# Reading a Binding Site: A Nanobody Against NusB

A single tryptophan stands out on the helical face of NusB, a transcription antitermination protein from Alphaproteobacteria. Its broad ring can stack against a neighbour, and its ring nitrogen can hydrogen-bond. Around it lie other aromatic residues, several glutamines and a cluster of acids. What should a nanobody place against such a surface?

Structures and binding effects alike are computed from models here, and none has been tested in the laboratory.

Target sequence: MVEPKKPFMRKPPPKTGDKKPGDRKANRRGAARLAAVQALYQMDIGGAGIDDTFAEFESHWIGNEVEGDQYLPAEAAFFRDIVSGVVRDQTKLDPLIDEALAKGWPLARIDAIIRAVMRAGAYELEHRKDIPARVVVSEYVDVAHAFVEKDETGMVNAVLDQIARQFRADEFTK

Starting nanobody sequence: QVQLQESGGGLVQPGGSLRLSCAASGTFFPIPRMGWYRQAPGKERELVASITIARRAKYAESVEGRFTISRDNVKNTLYLQMNSLKPEDTAMYYCRDDFEGSWGQGTQVTVSS

This is the structural model for those sequences.
Amino acid sequence: MVEPKKPFMRKPPPKTGDKKPGDRKANRRGAARLAAVQALYQMDIGGAGIDDTFAEFESHWIGNEVEGDQYLPAEAAFFRDIVSGVVRDQTKLDPLIDEALAKGWPLARIDAIIRAVMRAGAYELEHRKDIPARVVVSEYVDVAHAFVEKDETGMVNAVLDQIARQFRADEFTK
Amino acid sequence: QVQLQESGGGLVQPGGSLRLSCAASGTFFPIPRMGWYRQAPGKERELVASITIARRAKYAESVEGRFTISRDNVKNTLYLQMNSLKPEDTAMYYCRDDFEGSWGQGTQVTVSS
């Protein structure tokens, strides 16, 4: 199976795969994270408001229901939580991301898609303690692979790992 | 439902230049990965250049240094600037959404003296 881990918004829209319980549940959460990153990117470069962005993404989700893989209310709520949480918390999160970036690489100079991934990952690390930090970091590195190449995904990994250690020090002790 | 429309092909002398464009429609978000491909008569379609949404570009060895791929993520448009054209560059050129696999219909480039 699958996956055609690929589609675009509908796949955040929502999605057939394998690691944890072998599949599809991981794909649905991954699709929601991918969708959240795309939404944040579009708001950043296109100036769209959050309500219009939600309407557009949810229209694609509902209207493009994938056979055998319905987008459940929980996945839509997860998408909305990430997007609205980043918007709400950005003034707190951005300085932490800036501190984790290498000197000479301010957040404003990073490509907007990479910035969106880092913001979404940082928010989830702060707010979703129900998900292990190493899983969150790995999931956002995987999302970044849809958009960018290895050296940029390495940057995402390094930044989010540092932020994870700040928000969740107890997950990193023995 | 992404639709891709190429333009800018034509007849040009060796050493000349052309700029191809590909307009993407039917999508709200910029396509994560896009590419230019070409197919000469009797040959298989081959990658010419690809580019990510973060504008990281890759080129086939045969065109590196002569061709430049770029994109405008606000207009959702892909470009290929082709300089120092050679007869070997003669082909139908296709725009592709490398994320979902959609193809344009192609634009002909002919390099002939």

Residues are numbered sequentially along each chain, so nanobody numbers may differ from standard antibody schemes. The tryptophan is target Trp61. The nanobody can reach the target with three variable loops, CDR1, CDR2 and CDR3, and with its framework. The model cannot place the starting nanobody reliably, so its contacts cannot be read at first. Each round tests replacements on the parent sequence, the best one so far.

## Round 1: Phe28Ser + Glu100Met

Problem: Phe28 is a large aromatic residue in CDR1, and Glu100 is an acid in CDR3. What happens when the first becomes small and polar and the second becomes uncharged and greasy?

Solution: Predicted binding is reduced, and the parent sequence stays as it was. Neither version has a trustworthy placement, so no contact explains the drop. Nor can the two replacements be separated.

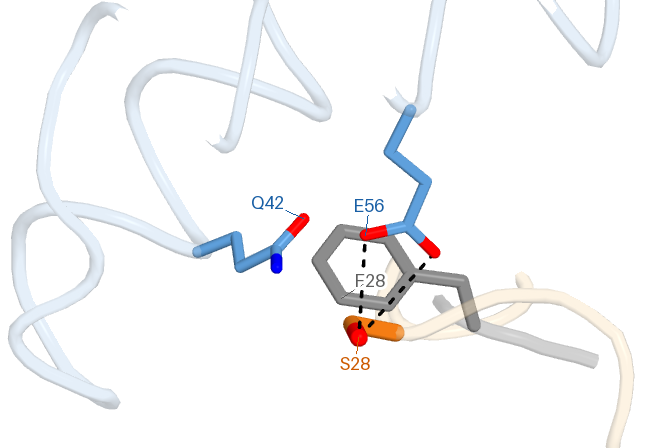
Close-up of Phe28Ser in nanobody CDR1, with the old side chain gray, the new one orange, and target residues Gln42 and Glu56 blue. In every panel, a dashed line is a polar contact in that particular model; the discussion ignores those that don't recur across predictions.

## Round 2: Pro30Leu

Problem: Pro30 is a rigid residue in CDR1. Does flexible, greasy leucine serve better there?

Solution: Predicted binding is essentially unchanged, so proline stays in the parent sequence. Leu30 does show contacts: its backbone hydrogen-bonds to target Gln38 and Gln42, and its side chain rests against Tyr41 and Gln42. Proline's own contacts are unknown, so why these bring no predicted gain is unclear.

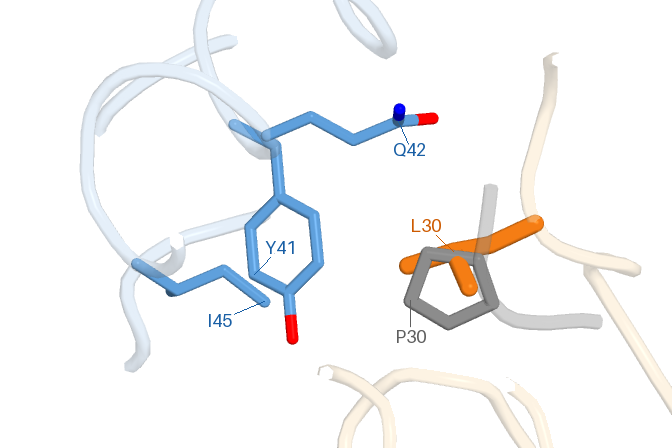
Close-up of Pro30Leu in nanobody CDR1, with target residues Tyr41, Gln42 and Ile45.

## Round 3: Ala54Val

Problem: Ala54 is a small residue in CDR2. Can this position use the extra bulk of valine?

Solution: The valine version is a poorer predicted binder, and alanine is kept. Valine is larger and branched, which may not suit a tight spot, but without a reliable placement for either version that remains a guess.

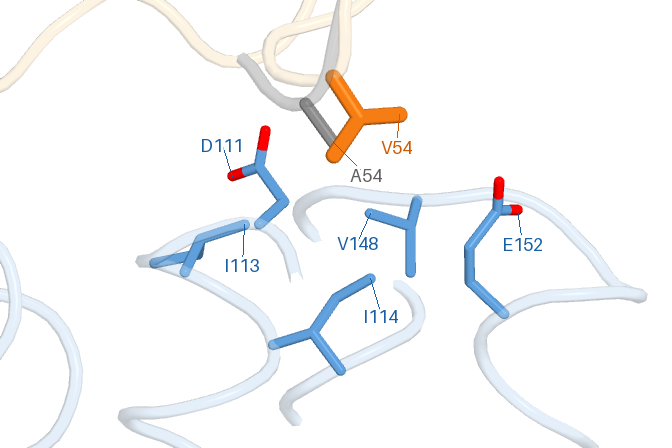
Close-up of Ala54Val in nanobody CDR2, with target residues Asp111, Ile113, Ile114, Val148 and Glu152.

## Round 4: Thr27Asp

Problem: Thr27, near the start of CDR1, is polar but uncharged. What does a negative charge do here?

Solution: The variant is less likely to bind, by the model, so threonine remains. The added charge may be unwelcome near a target patch that carries acids of its own. No readable contacts confirm it.

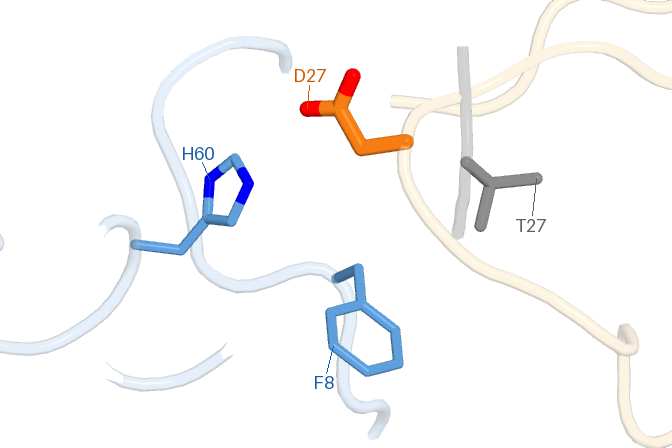
Close-up of Thr27Asp in nanobody CDR1, with target residues Phe8 and His60.

## Round 5: Pro32Asp

Problem: Pro32 sits further along CDR1. Would a flexible, charged aspartate work in its place?

Solution: The modelled interaction gets weaker, and the parent sequence keeps Pro32. Aspartate gives up proline's rigid, greasy ring and brings a negative charge. Either could matter, but the contacts are again unreadable.

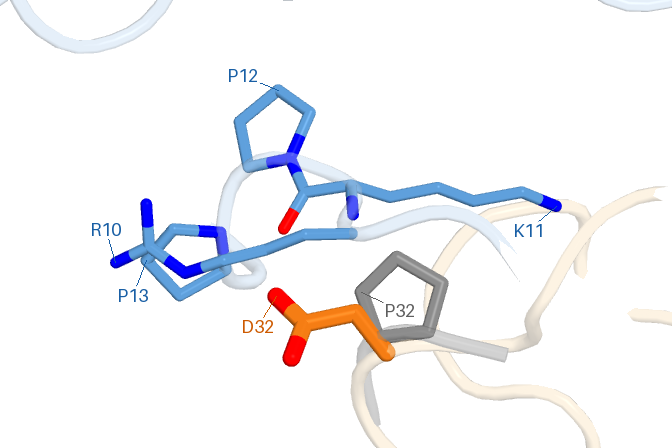
Close-up of Pro32Asp in nanobody CDR1, the old nanobody laid onto the new pose, with target residues Arg10, Lys11, Pro12 and Pro13.

## Round 6: Phe99Gln

Problem: Phe99 is an aromatic residue in CDR3. Is it better as glutamine, which is polar and uncharged?

Solution: Predicted binding is greatly improved, and Phe99Gln enters the parent sequence. Gln99 lies against target Arg10, and the nanobody now has a readable placement. One contact seems too little to account for so large a change, and the old phenylalanine offers no contacts for comparison, so the cause stays open.

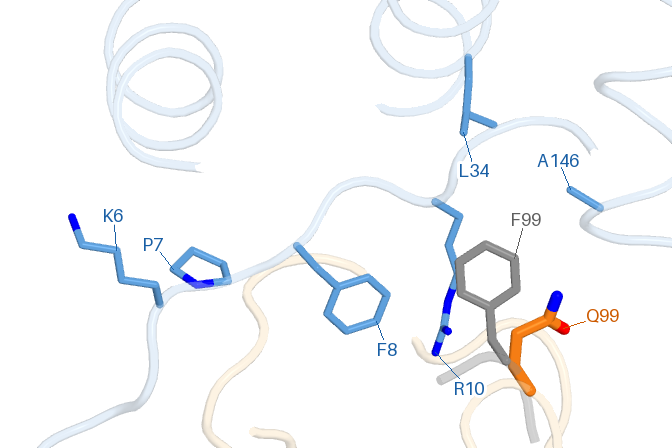
Close-up of Phe99Gln in nanobody CDR3, with target residues Lys6, Pro7, Phe8, Arg10, Leu34 and Ala146.

## Round 7: Pro32Asn

Problem: With Gln99 in place, Pro32 is tested again. Does asparagine, polar but uncharged, suit the position?

Solution: Predicted binding is strongly reduced, so proline stays. In the parent sequence, Pro32 rests against target Arg10 and Phe147. With Asn32 the reliable placement disappears. Asparagine's polar side chain is probably a poorer partner for the ring of Phe147.

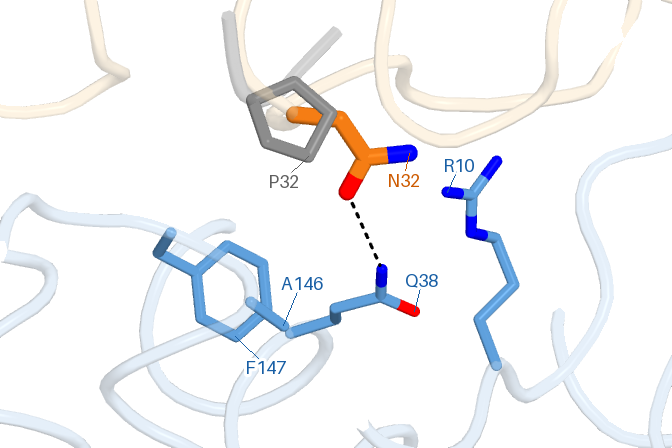
Close-up of Pro32Asn in nanobody CDR1, with target residues Arg10, Gln38, Ala146 and Phe147.

## Round 8: Phe29Leu

Problem: Phe29 is the aromatic neighbour of Phe28 in CDR1. Can leucine, greasy but without a ring, take over?

Solution: The leucine version is a much poorer predicted binder, and Phe29 is retained. Phenylalanine touches target Gln38, Tyr41, Gln42 and Phe147, whereas Leu29 leaves no dependable placement. The likely loss is the broad, flat aromatic surface.

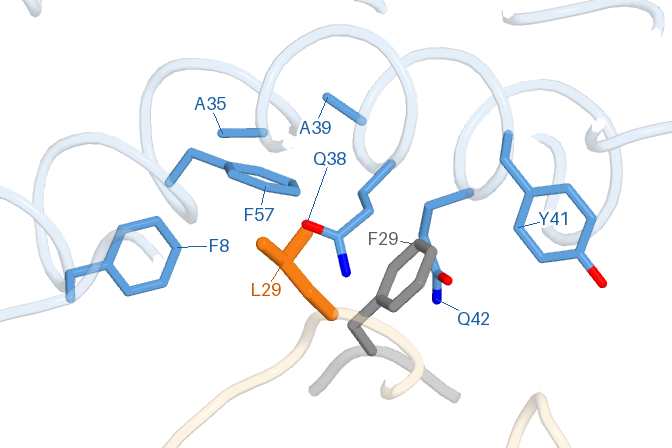
Close-up of Phe29Leu in nanobody CDR1, with target residues Phe8, Ala35, Gln38, Ala39, Tyr41, Gln42 and Phe57.

## Round 9: Pro32Leu

Problem: Leucine is greasy like proline, but larger and more flexible. Is greasiness enough at position 32?

Solution: The modelled interaction gets weaker, and Pro32 is kept. Leu32 still meets target Phe147 but trades Arg10 for Gln38, and the whole pose shifts. Phe28 loses its backbone hydrogen bond to Gln42 and its packing on Phe57, gaining Thr53 instead. Phe29 exchanges Tyr41 for Ala39, while nanobody Thr52 gains a hydrogen bond to the backbone of Phe147. Leucine's different shape probably disturbs how CDR1 sits.

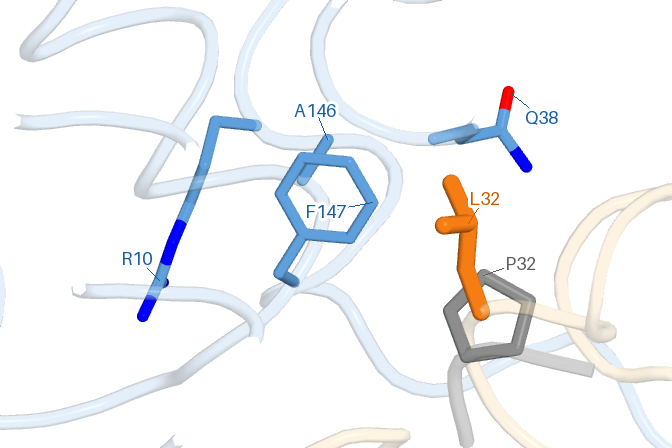
Close-up of Pro32Leu in nanobody CDR1, with target residues Arg10, Gln38, Ala146 and Phe147.

## Round 10: Arg33Met

Problem: Arg33 is a long, positively charged residue in CDR1. Can methionine, also long but uncharged, replace it?

Solution: The variant is far less likely to bind, by the model, so arginine stays. Its side chain hydrogen-bonds to the backbone of target His145, Ala146 and Val148 and forms a salt bridge with Glu149. Methionine has no charge to offer Glu149, which plausibly explains the loss, and its version has no reliable placement.

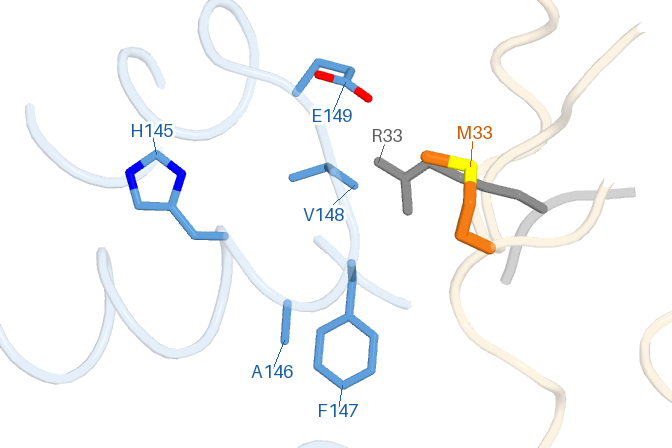
Close-up of Arg33Met in nanobody CDR1, with target residues His145, Ala146, Phe147, Val148 and Glu149.

## Round 11: Ile31Ser + Arg33Glu

Problem: What if position 33 reverses its charge while greasy Ile31 beside it becomes a small, polar serine?

Solution: Predicted binding falls sharply, and the parent sequence is unchanged. Ile31 makes only a glancing contact with target Arg10, while Arg33 holds the same network as before. The new pair has no reliable placement. Glu33 would set a negative charge near target Glu149, a likely source of repulsion, though the pair does not show how much Ser31 contributes.

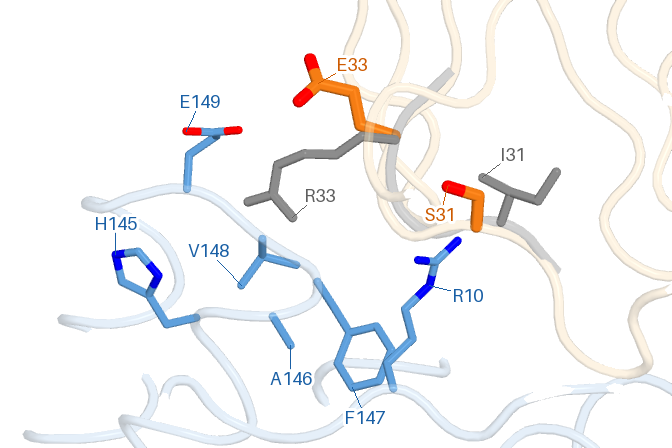
Close-up of Ile31Ser + Arg33Glu in nanobody CDR1, the variant laid onto the earlier pose, with target residues Arg10, His145, Ala146, Phe147, Val148 and Glu149.

## Round 12: Phe28Val + Pro30Val

Problem: Phe28 and Pro30 flank Phe29 in CDR1. What do two compact, branched valines do in their places?

Solution: The pair is a better predicted binder, and both valines join the parent sequence. Val28 keeps every contact of Phe28: a backbone hydrogen bond to target Gln42 and packing on Glu56, Phe57 and His60. Val30 keeps Tyr41, touches Gln42 and adds backbone hydrogen bonds to Gln38 and Gln42. The pose shifts, so Phe29 meets Phe57 but leaves Tyr41, Gln42 and Phe147, and nanobody Asn73 reaches Tyr41. The new backbone bonds may help, but the two valines cannot be credited separately.

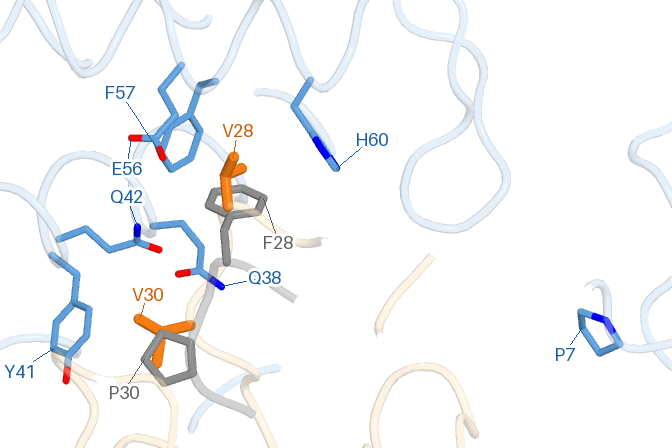
Close-up of Phe28Val + Pro30Val in nanobody CDR1, with target residues Pro7, Gln38, Tyr41, Gln42, Glu56, Phe57 and His60.

## Round 13: Phe29Tyr

Problem: Tyrosine is phenylalanine with a hydroxyl group added. Does that group matter at position 29?

Solution: Predicted binding is improved, and Tyr29 is carried forward. The ring keeps target Gln38 and Phe57, adds Ala35, and now hydrogen-bonds to Trp61. Val30 loses its backbone bond to Gln42 in exchange. The likeliest benefit is the hydroxyl, which adds polarity without giving up the aromatic ring.

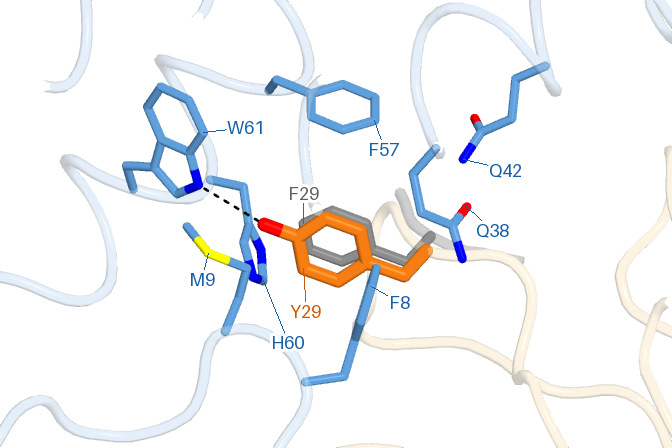
Close-up of Phe29Tyr in nanobody CDR1, with target residues Phe8, Met9, Gln38, Gln42, Phe57, His60 and Trp61.

## Round 14: Tyr29Phe + Ile53Leu

Problem: Suppose the hydroxyl is removed again while Ile53, in CDR2, becomes leucine, a greasy residue of equal size but different branching?

Solution: The modelled interaction gets much weaker, and the parent sequence stands. Phe29 loses the bond to target Trp61 but touches His60. Leu53 keeps Ile53's contacts with Tyr41, Ile113 and Phe147 and gains a backbone bond with Phe147, while Val30 recovers its bond to Gln42. Phe29 alone would restore the earlier parent sequence, which trails only moderately, so the larger drop hints that Leu53 also hurts. The contacts do not show why.

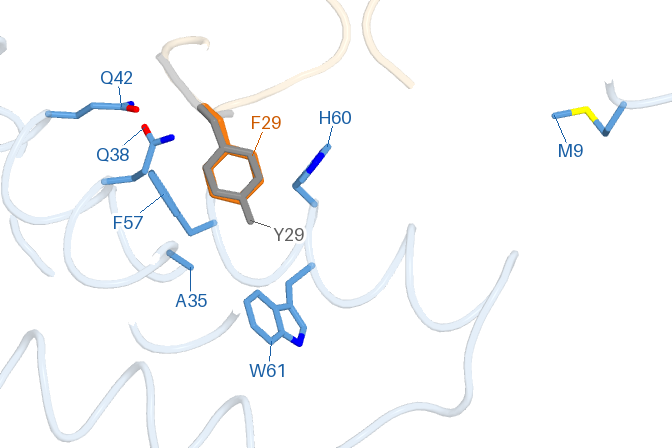
Close-up of Tyr29Phe in nanobody CDR1, with target residues Met9, Ala35, Gln38, Gln42, Phe57, His60 and Trp61.

## Round 15: Tyr29Arg + Glu100Gln

Problem: Arginine is long and charged. Can it stand in for Tyr29 while Glu100 in CDR3 becomes neutral glutamine?

Solution: This pair is a much poorer predicted binder, and neither replacement is kept. Arg29 still packs against target Gln38, Phe57 and Trp61, but Ala35 and the hydrogen bond to Trp61 are gone. Val30 regains Gln42. Position 100 has no lasting target contact either way. Losing the aromatic ring is a plausible cause, though the pair leaves it unproven.

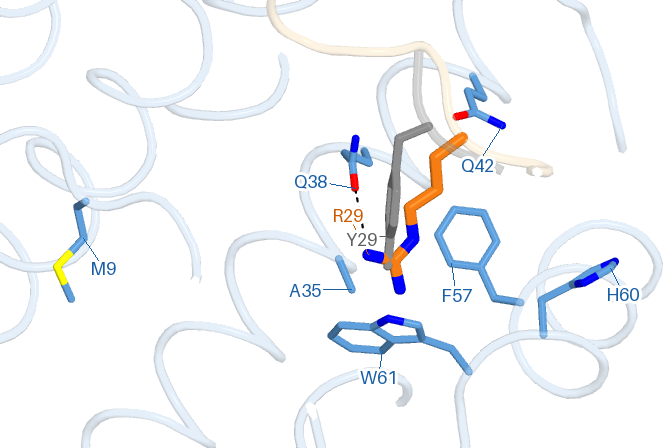
Close-up of Tyr29Arg in nanobody CDR1, with target residues Met9, Ala35, Gln38, Gln42, Phe57, His60 and Trp61.

## Round 16: Tyr29Arg

Problem: What does the arginine do by itself, with Glu100 left alone?

Solution: Predicted binding is again strongly reduced, and Tyr29 stays. Arg29 keeps target Gln38 and Phe57 but loses Ala35 and Trp61, and the pose shifts even though Val30 regains Gln42. The arginine is therefore enough for a large predicted loss without any change at Glu100. A charged chain probably replaces the aromatic ring poorly here.

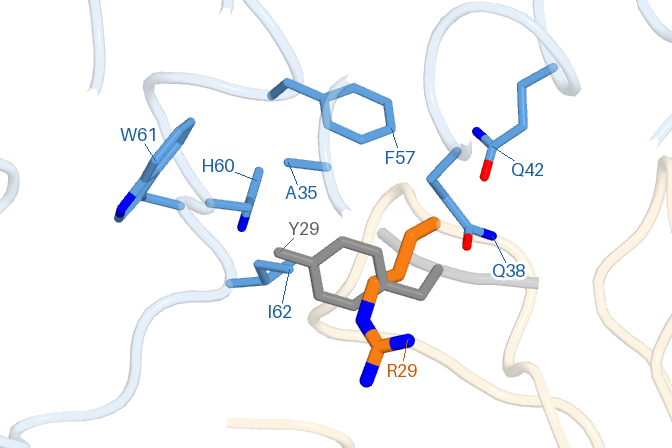
Close-up of Tyr29Arg in nanobody CDR1, with target residues Ala35, Gln38, Gln42, Phe57, His60, Trp61 and Ile62.

## The Best Sequence

The best predicted binder is the parent sequence from Round 13, carrying Phe28Val, Phe29Tyr, Pro30Val and Phe99Gln. By the model, it is far more likely to bind than the starting nanobody.

Final nanobody sequence: QVQLQESGGGLVQPGGSLRLSCAASGTVYVIPRMGWYRQAPGKERELVASITIARRAKYAESVEGRFTISRDNVKNTLYLQMNSLKPEDTAMYYCRDDQEGSWGQGTQVTVSS

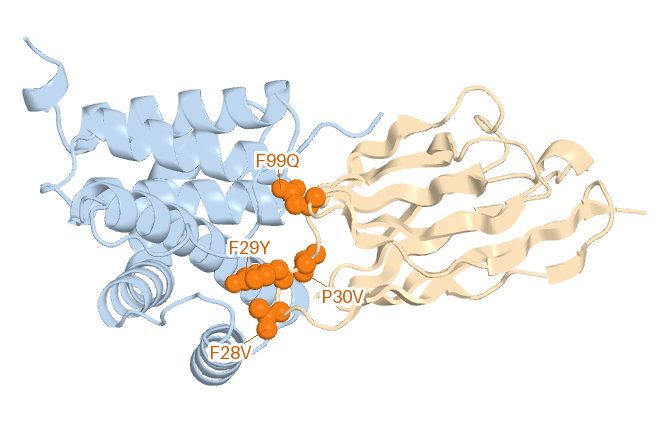
The whole final complex, with the target pale blue, the nanobody pale orange, and the side chains that differ from the start shown as orange spheres.

## What This Site Wants From a Binder

The predictions favor a CDR1-led interface. Position 29 wants an aromatic ring, preferably with tyrosine's hydroxyl to reach target Trp61; leucine and arginine both fare badly. Position 33 wants arginine, for the salt bridge to Glu149 and the bonds to the nearby backbone. Methionine loses heavily there, as does glutamate, though glutamate is tested only alongside Ile31Ser.

Position 32 favors proline, since aspartate, asparagine and leucine all reduce predicted binding. Valines at 28 and 30 work as a pair, with their individual shares unknown. Leucine at 30, tried in the starting sequence, makes no difference.

In CDR2, Ile53 fills a greasy spot by Tyr41, Ile113 and Phe147, and leucine there is doubtful. Ala54 sits against Asp111 and is better left small. Arg56, never varied, forms modelled salt bridges with Asp151 and Glu152, which fits the site's acidity. Glutamine at 99 is strongly favored over phenylalanine, yet it has no notable contact in the final model, so its benefit is unexplained.

The main things to avoid are losing the ring at 29, losing the positive charge at 33, and adding acids to CDR1 at the positions tried.